# Exploring a nanobody's interface with a copper chaperone

The starting nanobody sat against two helices and a neighbouring loop of its target, a copper chaperone from Chloroflexota. All structures and outcomes here were computed by structure prediction, and real binding may differ.

Target sequence: MQKTFTIPTISCNHCLMSIKRELKFVDGVDYIDGHVEAKTVLVSYTSDAALDQARAALAEAGYAPTN

Starting nanobody, numbered sequentially rather than by an antibody scheme: QVQLVESGGGSVQAGGSLRLSCAASGNTEKIYRYGWFRQAPGKEREGVAALRTLGGRTYYADSVKGRFTVSLDNAKNTVYLQMNSLKPEDTALYYCAARRRYDGSDYLSPSAYDYWGQGTQVTVSA

A model of the two together, with the target as the first chain:
Amino acid sequence: MQKTFTIPTISCNHCLMSIKRELKFVDGVDYIDGHVEAKTVLVSYTSDAALDQARAALAEAGYAPTN
Amino acid sequence: QVQLVESGGGSVQAGGSLRLSCAASGNTEKIYRYGWFRQAPGKEREGVAALRTLGGRTYYADSVKGRFTVSLDNAKNTVYLQMNSLKPEDTALYYCAARRRYDGSDYLSPSAYDYWGQGTQVTVSA
């Protein structure tokens, strides 16, 4: 299953690297790709619970998705 | 898996300082958080301080805020608790704890942690 997060606080490639590192600590979620100008990150996930954990981890890190 | 060994406990008079160390070994590359806990005789184990390994954010119990500082040396895989302005109420067995995966739990909750050290005694006399 795949999800495109919109994350308004992305401003540079360093933000994408930080997001990628955060998601490594979330079971059932993998970083696929990110786009600075679009302010988006594509992830794969194994369950709705895993996706919810990814949102929470990103929000805690300052990268709260709008969706 | 992960082994945690605390050191630096001892006896001090009120107003004194101690620095506790917690050396982590084993499969440490995925540790998401470290916590310090304490347990006085007849009381429940309580969270004292915690540290998020990414970004270095720290969390403190209200009773120790401004007096205790948690820090991490990634090169040594060692977590420190600097305890200043110690009070008799700080007397307890102090534990280091760790968790490898994000789970959204309270950083100061004992149930949030999978790995525990054996503890180091801190005694503060009046």
């Amino acid at each position: 299953m795949q999800k495109t997060f919109t994350i308004p606080t992305i401003s540079c490639n360093h933000c994408l690297m930080s997001i990628k590192r955060e998601l490594k600590f979330v079971d059932g979620v993998d970083y696929i790709d990110g786009h600075v100008e679009a302010k988006t990150v594509l992830v794969s996930y194994t369950s709705d619970a895993a996706l919810d954990q990814a949102r929470a981890a990103l929000a805690e890190a300052g990268y709260a998705p709008t969706n | 898996q992960v082994q945690l060994v605390e050191s630096g406990g001892g006896s001090v008079q009120a107003g004194g300082s101690l620095r506790l160390s917690c050396a982590a070994s084993g499969n440490t590359e995925k540790i998401y958080r470290y916590g310090w806990f304490r347990q006085a005789p007849g009381k429940e184990r309580e969270g004292v301080a915690a540290l998020r390994t990414l970004g270095g954010r720290t969390y403190y119990a209200d009773s120790v805020k401004g007096r205790f500082t948690v820090s991490l040396d990634n090169a040594k895989n060692t977590v420190y608790l600097q305890m200043n302005s110690l009070k008799p109420e700080d007397t307890a067995l102090y534990y280091c704890a760790a968790r490898r995966r994000y789970d959204g739990s309270d950083y100061l909750s004992p149930s949030a942690y999978d790995y525990w050290g054996q503890g180091t005694q801190v005694t503060v006399s009046a």

The binder's Y32 (CDR1), L54 (CDR2), R101 and Y102 (both CDR3) gathered around the target's F25. Its R52 formed salt bridges with the target's E22 and E60, while its R57 and Y107 hydrogen-bonded to E60. Each mutant was built on, and compared with, the best design so far, called the incumbent.

## 1. L54R/D103S

The binder's L54 lay against the target's R21, E22 and F25, while D103 in CDR3 grazed Q53. The pair was predicted to be harmful, and the mutant could not be placed reliably. Putting a positive charge beside the target's R21 may have been costly, though neither replacement was isolated.

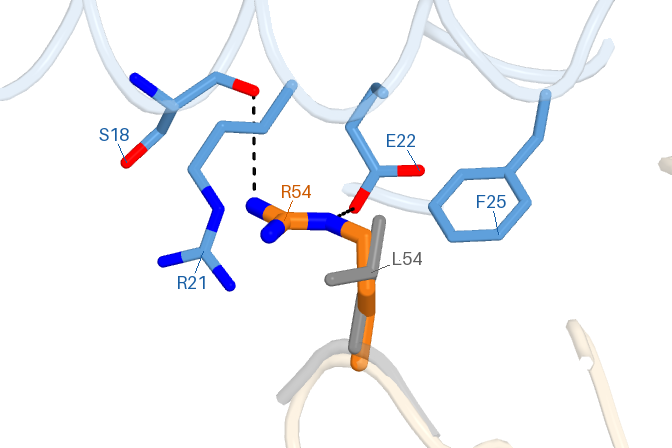
L54R is shown near the target's R21, E22 and F25, with the old side chain gray, the new one orange and target residues blue. Throughout, dashed lines are the polar contacts of just the one model drawn; the discussion ignores those that don't recur across predictions.

## 2. Y102R

The binder's Y102 made a backbone-to-backbone hydrogen bond with the target's F25 and packed against F25, Q53, A56 and A57. With arginine, the design came out behind in the prediction and had no dependable pose. A flexible, charged chain probably suited this largely nonpolar patch less than a ring did.

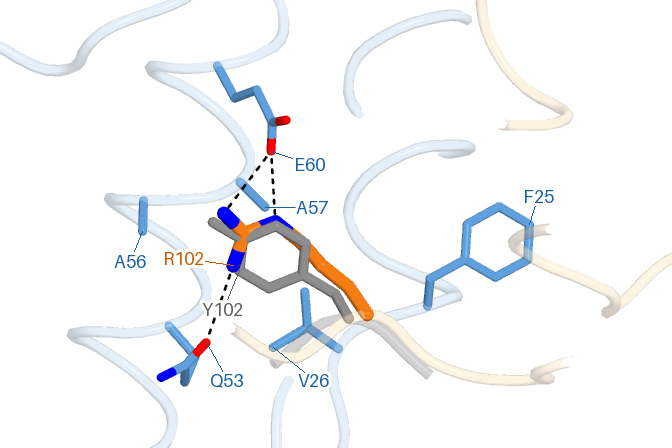
Y102R is shown with the target's F25, Q53, A56, A57 and E60.

## 3. Y32R/D103S

The binder's Y32 rested on the target's F25, and D103 brushed Q53. Replacing both was predicted to be harmless, without gain, so the incumbent stayed.

The pose shifted: R32 hydrogen-bonded to the backbone of F25, and the backbone of S103 to E60. The binder's K30 and R33 gained salt bridges to the target's D27 and E60, respectively, and R101 packed against Q53 instead of D27. However, L54 lost the target's R21, and R57 lost its bond to E60. Gains and losses apparently cancelled.

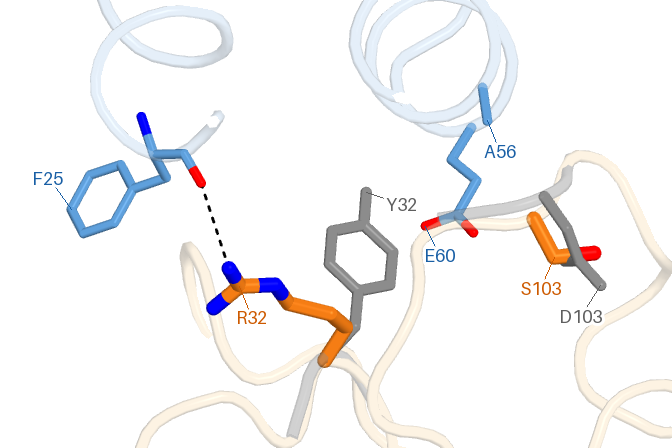
Y32R/D103S is shown near the target's F25, A56 and E60, with the old binder laid onto the new pose.

## 4. I31V/R101Y

I31 in CDR1 only skimmed the target's F25. The binder's R101 packed against F25 and D27, formed a salt bridge with D27 and hydrogen-bonded to the backbone of K24. The mutant drew level in the prediction and was not kept.

V31 still skimmed F25, and Y101 retained the packing without either polar bond. The binder's R52 lost its bridge to E60, but K30 picked up the backbone of K24, perhaps compensating.

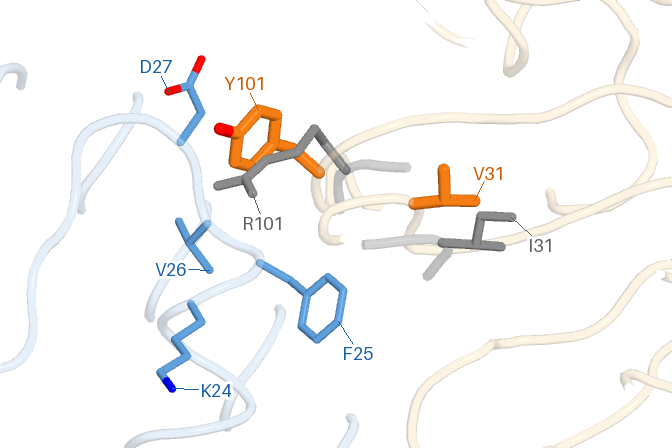
I31V/R101Y is shown with the target's K24, F25, V26 and D27.

## 5. R57S/D106S

R57 in CDR2 hydrogen-bonded to the backbone of the target's E60, whereas D106 in CDR3 had no stable partner. The modelled interface neither improved nor deteriorated, leaving the incumbent in place. Neither serine held a target contact, suggesting that the R57 bond was dispensable.

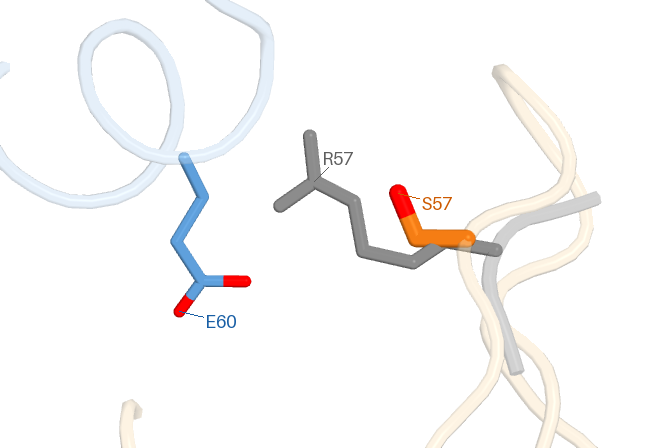
R57S is shown beside the target's E60.

## 6. D103S/D106S

Of these binder aspartates, only D103 reached the target, lightly at Q53. Removing both charges was predicted to be harmless but no better, and was not adopted. The serines made no lasting target contact, and the aspartates had probably contributed little.

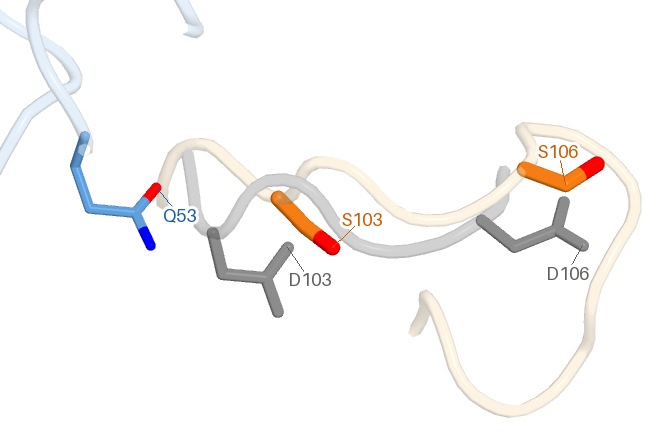
D103S/D106S is shown with the target's Q53.

## 7. I31V/Y102W

The binder's I31 lay at the edge of the target's F25, while Y102 covered F25, Q53, A56 and A57. Expected affinity was essentially unchanged, so the starting design remained the incumbent.

V31 stayed marginal. W102 preserved the packing and the backbone bond to F25, and added packing and a hydrogen bond with E60. The patch seemed to accommodate a larger aromatic without rewarding it.

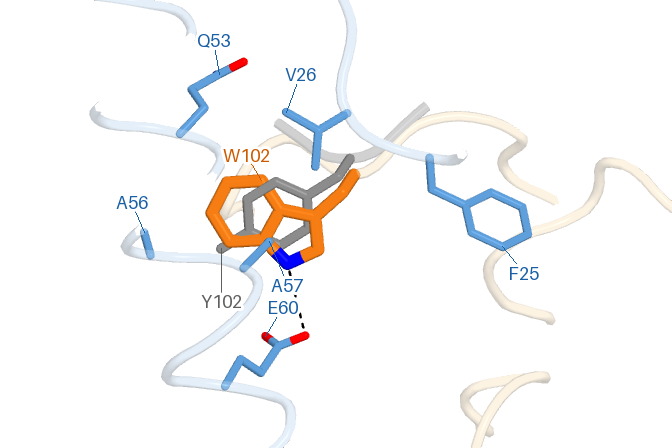
Y102W is shown with the target's F25, Q53, A56, A57 and E60.

## 8. Y32F

This replacement removed just the hydroxyl from the binder's Y32, whose ring lay on the target's F25. It was expected to enhance affinity greatly, and the mutant became the incumbent.

F32 packed against F25 as before, so the contacts did not explain the gain. Possibly the hydroxyl had been shielded from water without finding a partner, a cost that phenylalanine would avoid.

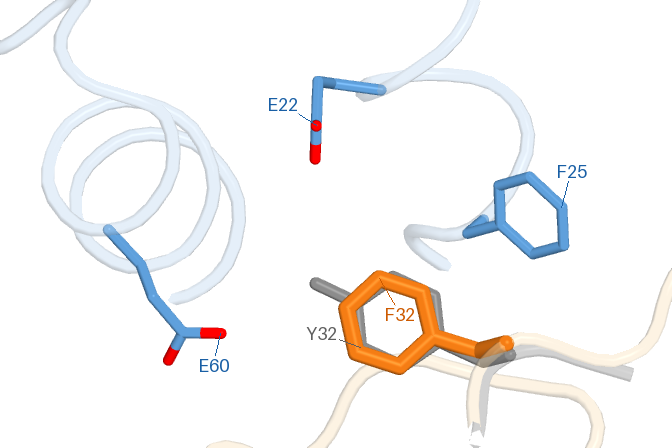
Y32F is shown with the target's E22, F25 and E60.

## 9. R101F/D103L

The binder's R101 bonded to the target's D27 and the backbone of K24, and D103 lightly touched Q53. With both made hydrophobic, the modelled interface deteriorated sharply.

F101 packed against F25 and D27 without the polar bonds, and L103 merely grazed Q53. Tyrosine had lost the same bonds at no apparent cost in mutant 4, so their loss was an incomplete explanation. Having no polar group beside D27 may have mattered, as may the leucine.

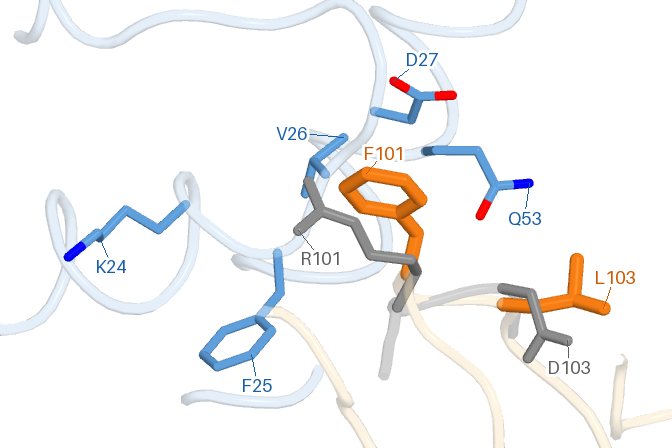
R101F/D103L is shown with the target's K24, F25, D27 and Q53.

## 10. R100W

R100 in CDR3 made only glancing contact with the target's F25. Tryptophan there was predicted to be very harmful, and no trustworthy pose emerged. So slight a contact could hardly account for this; the arginine may instead have supported the loop's shape.

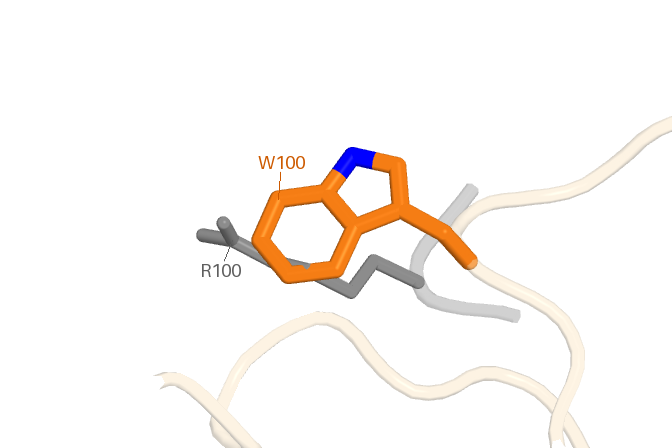
R100W is shown with no target residue close enough to draw.

## 11. R33K/R101K

R33 in CDR1 had no persistent target contact, while the binder's R101 engaged the target's K24, F25 and D27. The double lysine mutant came out ahead in the prediction and took over as incumbent.

K33 likewise had no stable partner, and K101 reproduced the packing, the bond to the K24 backbone and the D27 salt bridge. Lysine thus appeared to suit this acidic edge, but the contacts revealed neither why the pair helped nor which replacement was responsible.

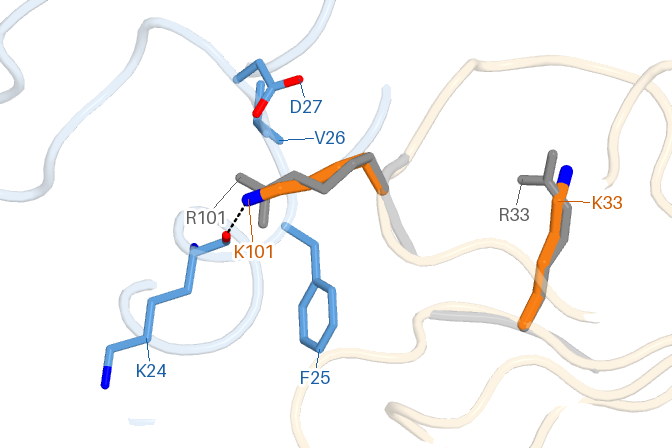
R33K/R101K is shown with the target's K24, F25, V26 and D27.

## 12. E29D/L54Q

E29 in CDR1 brushed the target's F25, and the binder's L54 lay across R21, E22 and F25. The modelled interface improved, and both replacements were carried forward.

D29 and Q54 kept the same contacts, leaving the gain unexplained. Position 54 could evidently accept an uncharged polar chain, plausibly because R21 and E22 make this surface partly polar.

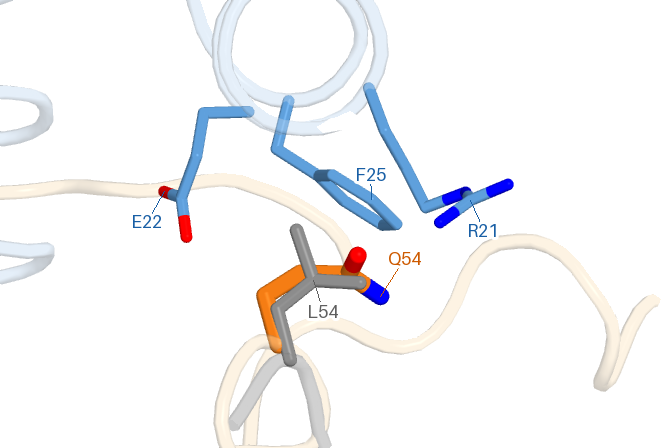
L54Q is shown with the target's R21, E22 and F25.

## 13. Q54L/G55T

The binder's Q54 rested on the target's R21, E22 and F25, while its CDR2 neighbour G55 made no regular contact. The pair was expected to enhance affinity and gave a new incumbent.

The restored leucine covered the same residues, and T55 now packed against the target's A61. Threonine's methyl group could suit that small nonpolar surface, although the return to leucine may also have contributed.

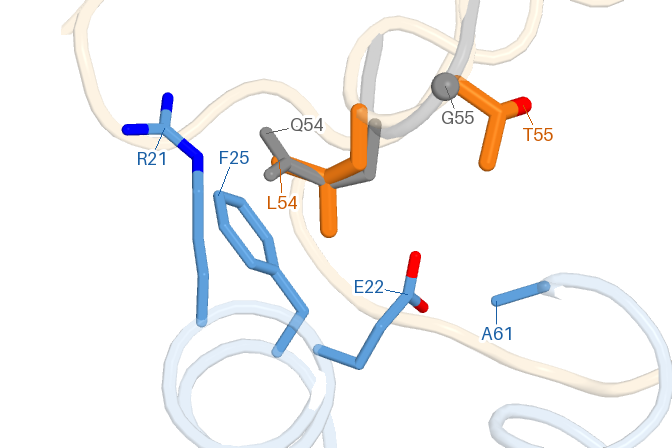
Q54L/G55T is shown with the target's R21, E22, F25 and A61.

## 14. K101I

The binder's K101 packed against the target's F25 and D27, with polar bonds to D27 and the backbone of K24. Isoleucine was expected to reduce affinity severely.

Only the packing against D27 survived. A short, branched, nonpolar chain probably could neither reach F25 nor complement the acid, whereas arginine, lysine and tyrosine all offered length and a polar tip.

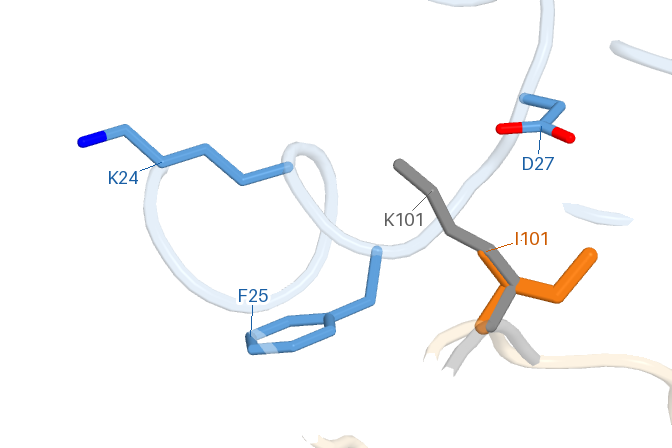
K101I is shown with the target's K24, F25 and D27.

## 15. G104Y

G104 in CDR3 just reached the target's Q53. The tyrosine mutant came out far behind in the prediction, even though its ring packed against Q53 and A56. The loop may have needed glycine's backbone freedom, or lacked room for a ring so near the helix.

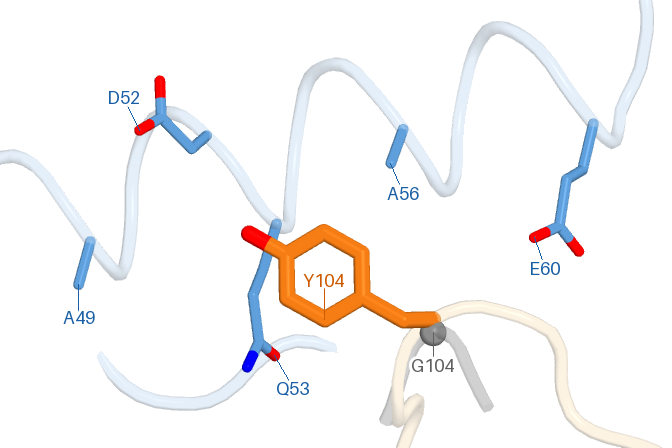
G104Y is shown with the target's D52, Q53, A56 and E60.

## 16. T55S/S105L

The binder's T55 leaned on the target's A61, while S105 in CDR3 had no consistent target contact. Together, the replacements were predicted to be strongly harmful.

S55 lost A61, and L105 gained nothing. This fitted a useful role for the threonine methyl, but an unpartnered leucine could also have unsettled CDR3.

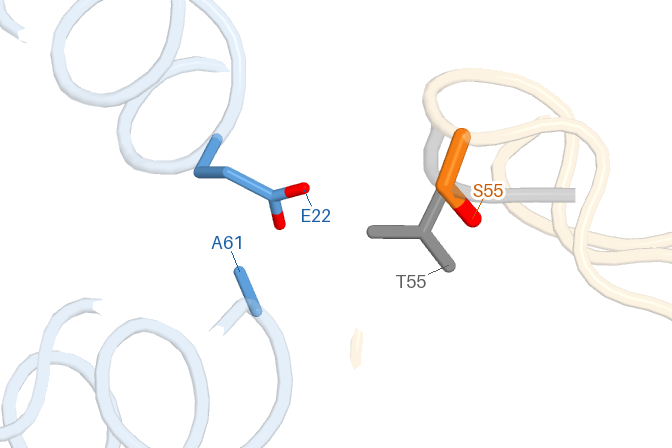
T55S is shown with the target's E22 and A61.

## The final design and what the target favors

Mutant 13 was the best overall, carrying E29D/Y32F/R33K/G55T/R101K. It came out far ahead of the start in the prediction, with a confidently modelled interface.

Final sequence: QVQLVESGGGSVQAGGSLRLSCAASGNTDKIFKYGWFRQAPGKEREGVAALRTLTGRTYYADSVKGRFTVSLDNAKNTVYLQMNSLKPEDTALYYCAARRKYDGSDYLSPSAYDYWGQGTQVTVSA

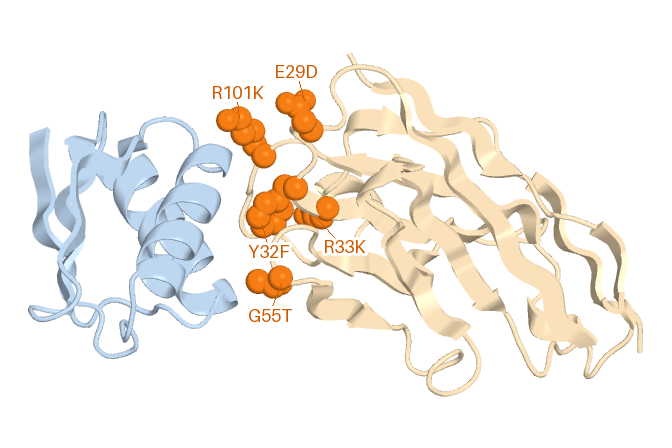
The final complex is shown with the target pale blue, the binder pale orange and side chains that differ from the start as orange spheres.

The predictions favored surrounding the target's F25, above all with phenylalanine at binder position 32. They also favored an uncharged leucine or glutamine at 54, and threonine at 55 against the target's A61, though these were only tested in paired replacements. Position 102 suited tyrosine or tryptophan, lying over Q53, A56 and A57 and bonding backbone to backbone with F25.

Around this centre, the favored contacts were polar. Position 101 suited a long side chain with a polar tip, in the best design a lysine reaching the target's D27 and the backbone of K24. The binder's R52 bridged E22 and E60, and Y107 hydrogen-bonded to E60, although neither was varied.

The predictions argued against arginine at 102 and possibly 54, a purely hydrophobic residue at 101, and bulky aromatics in place of R100 or G104, even where a ring added contacts.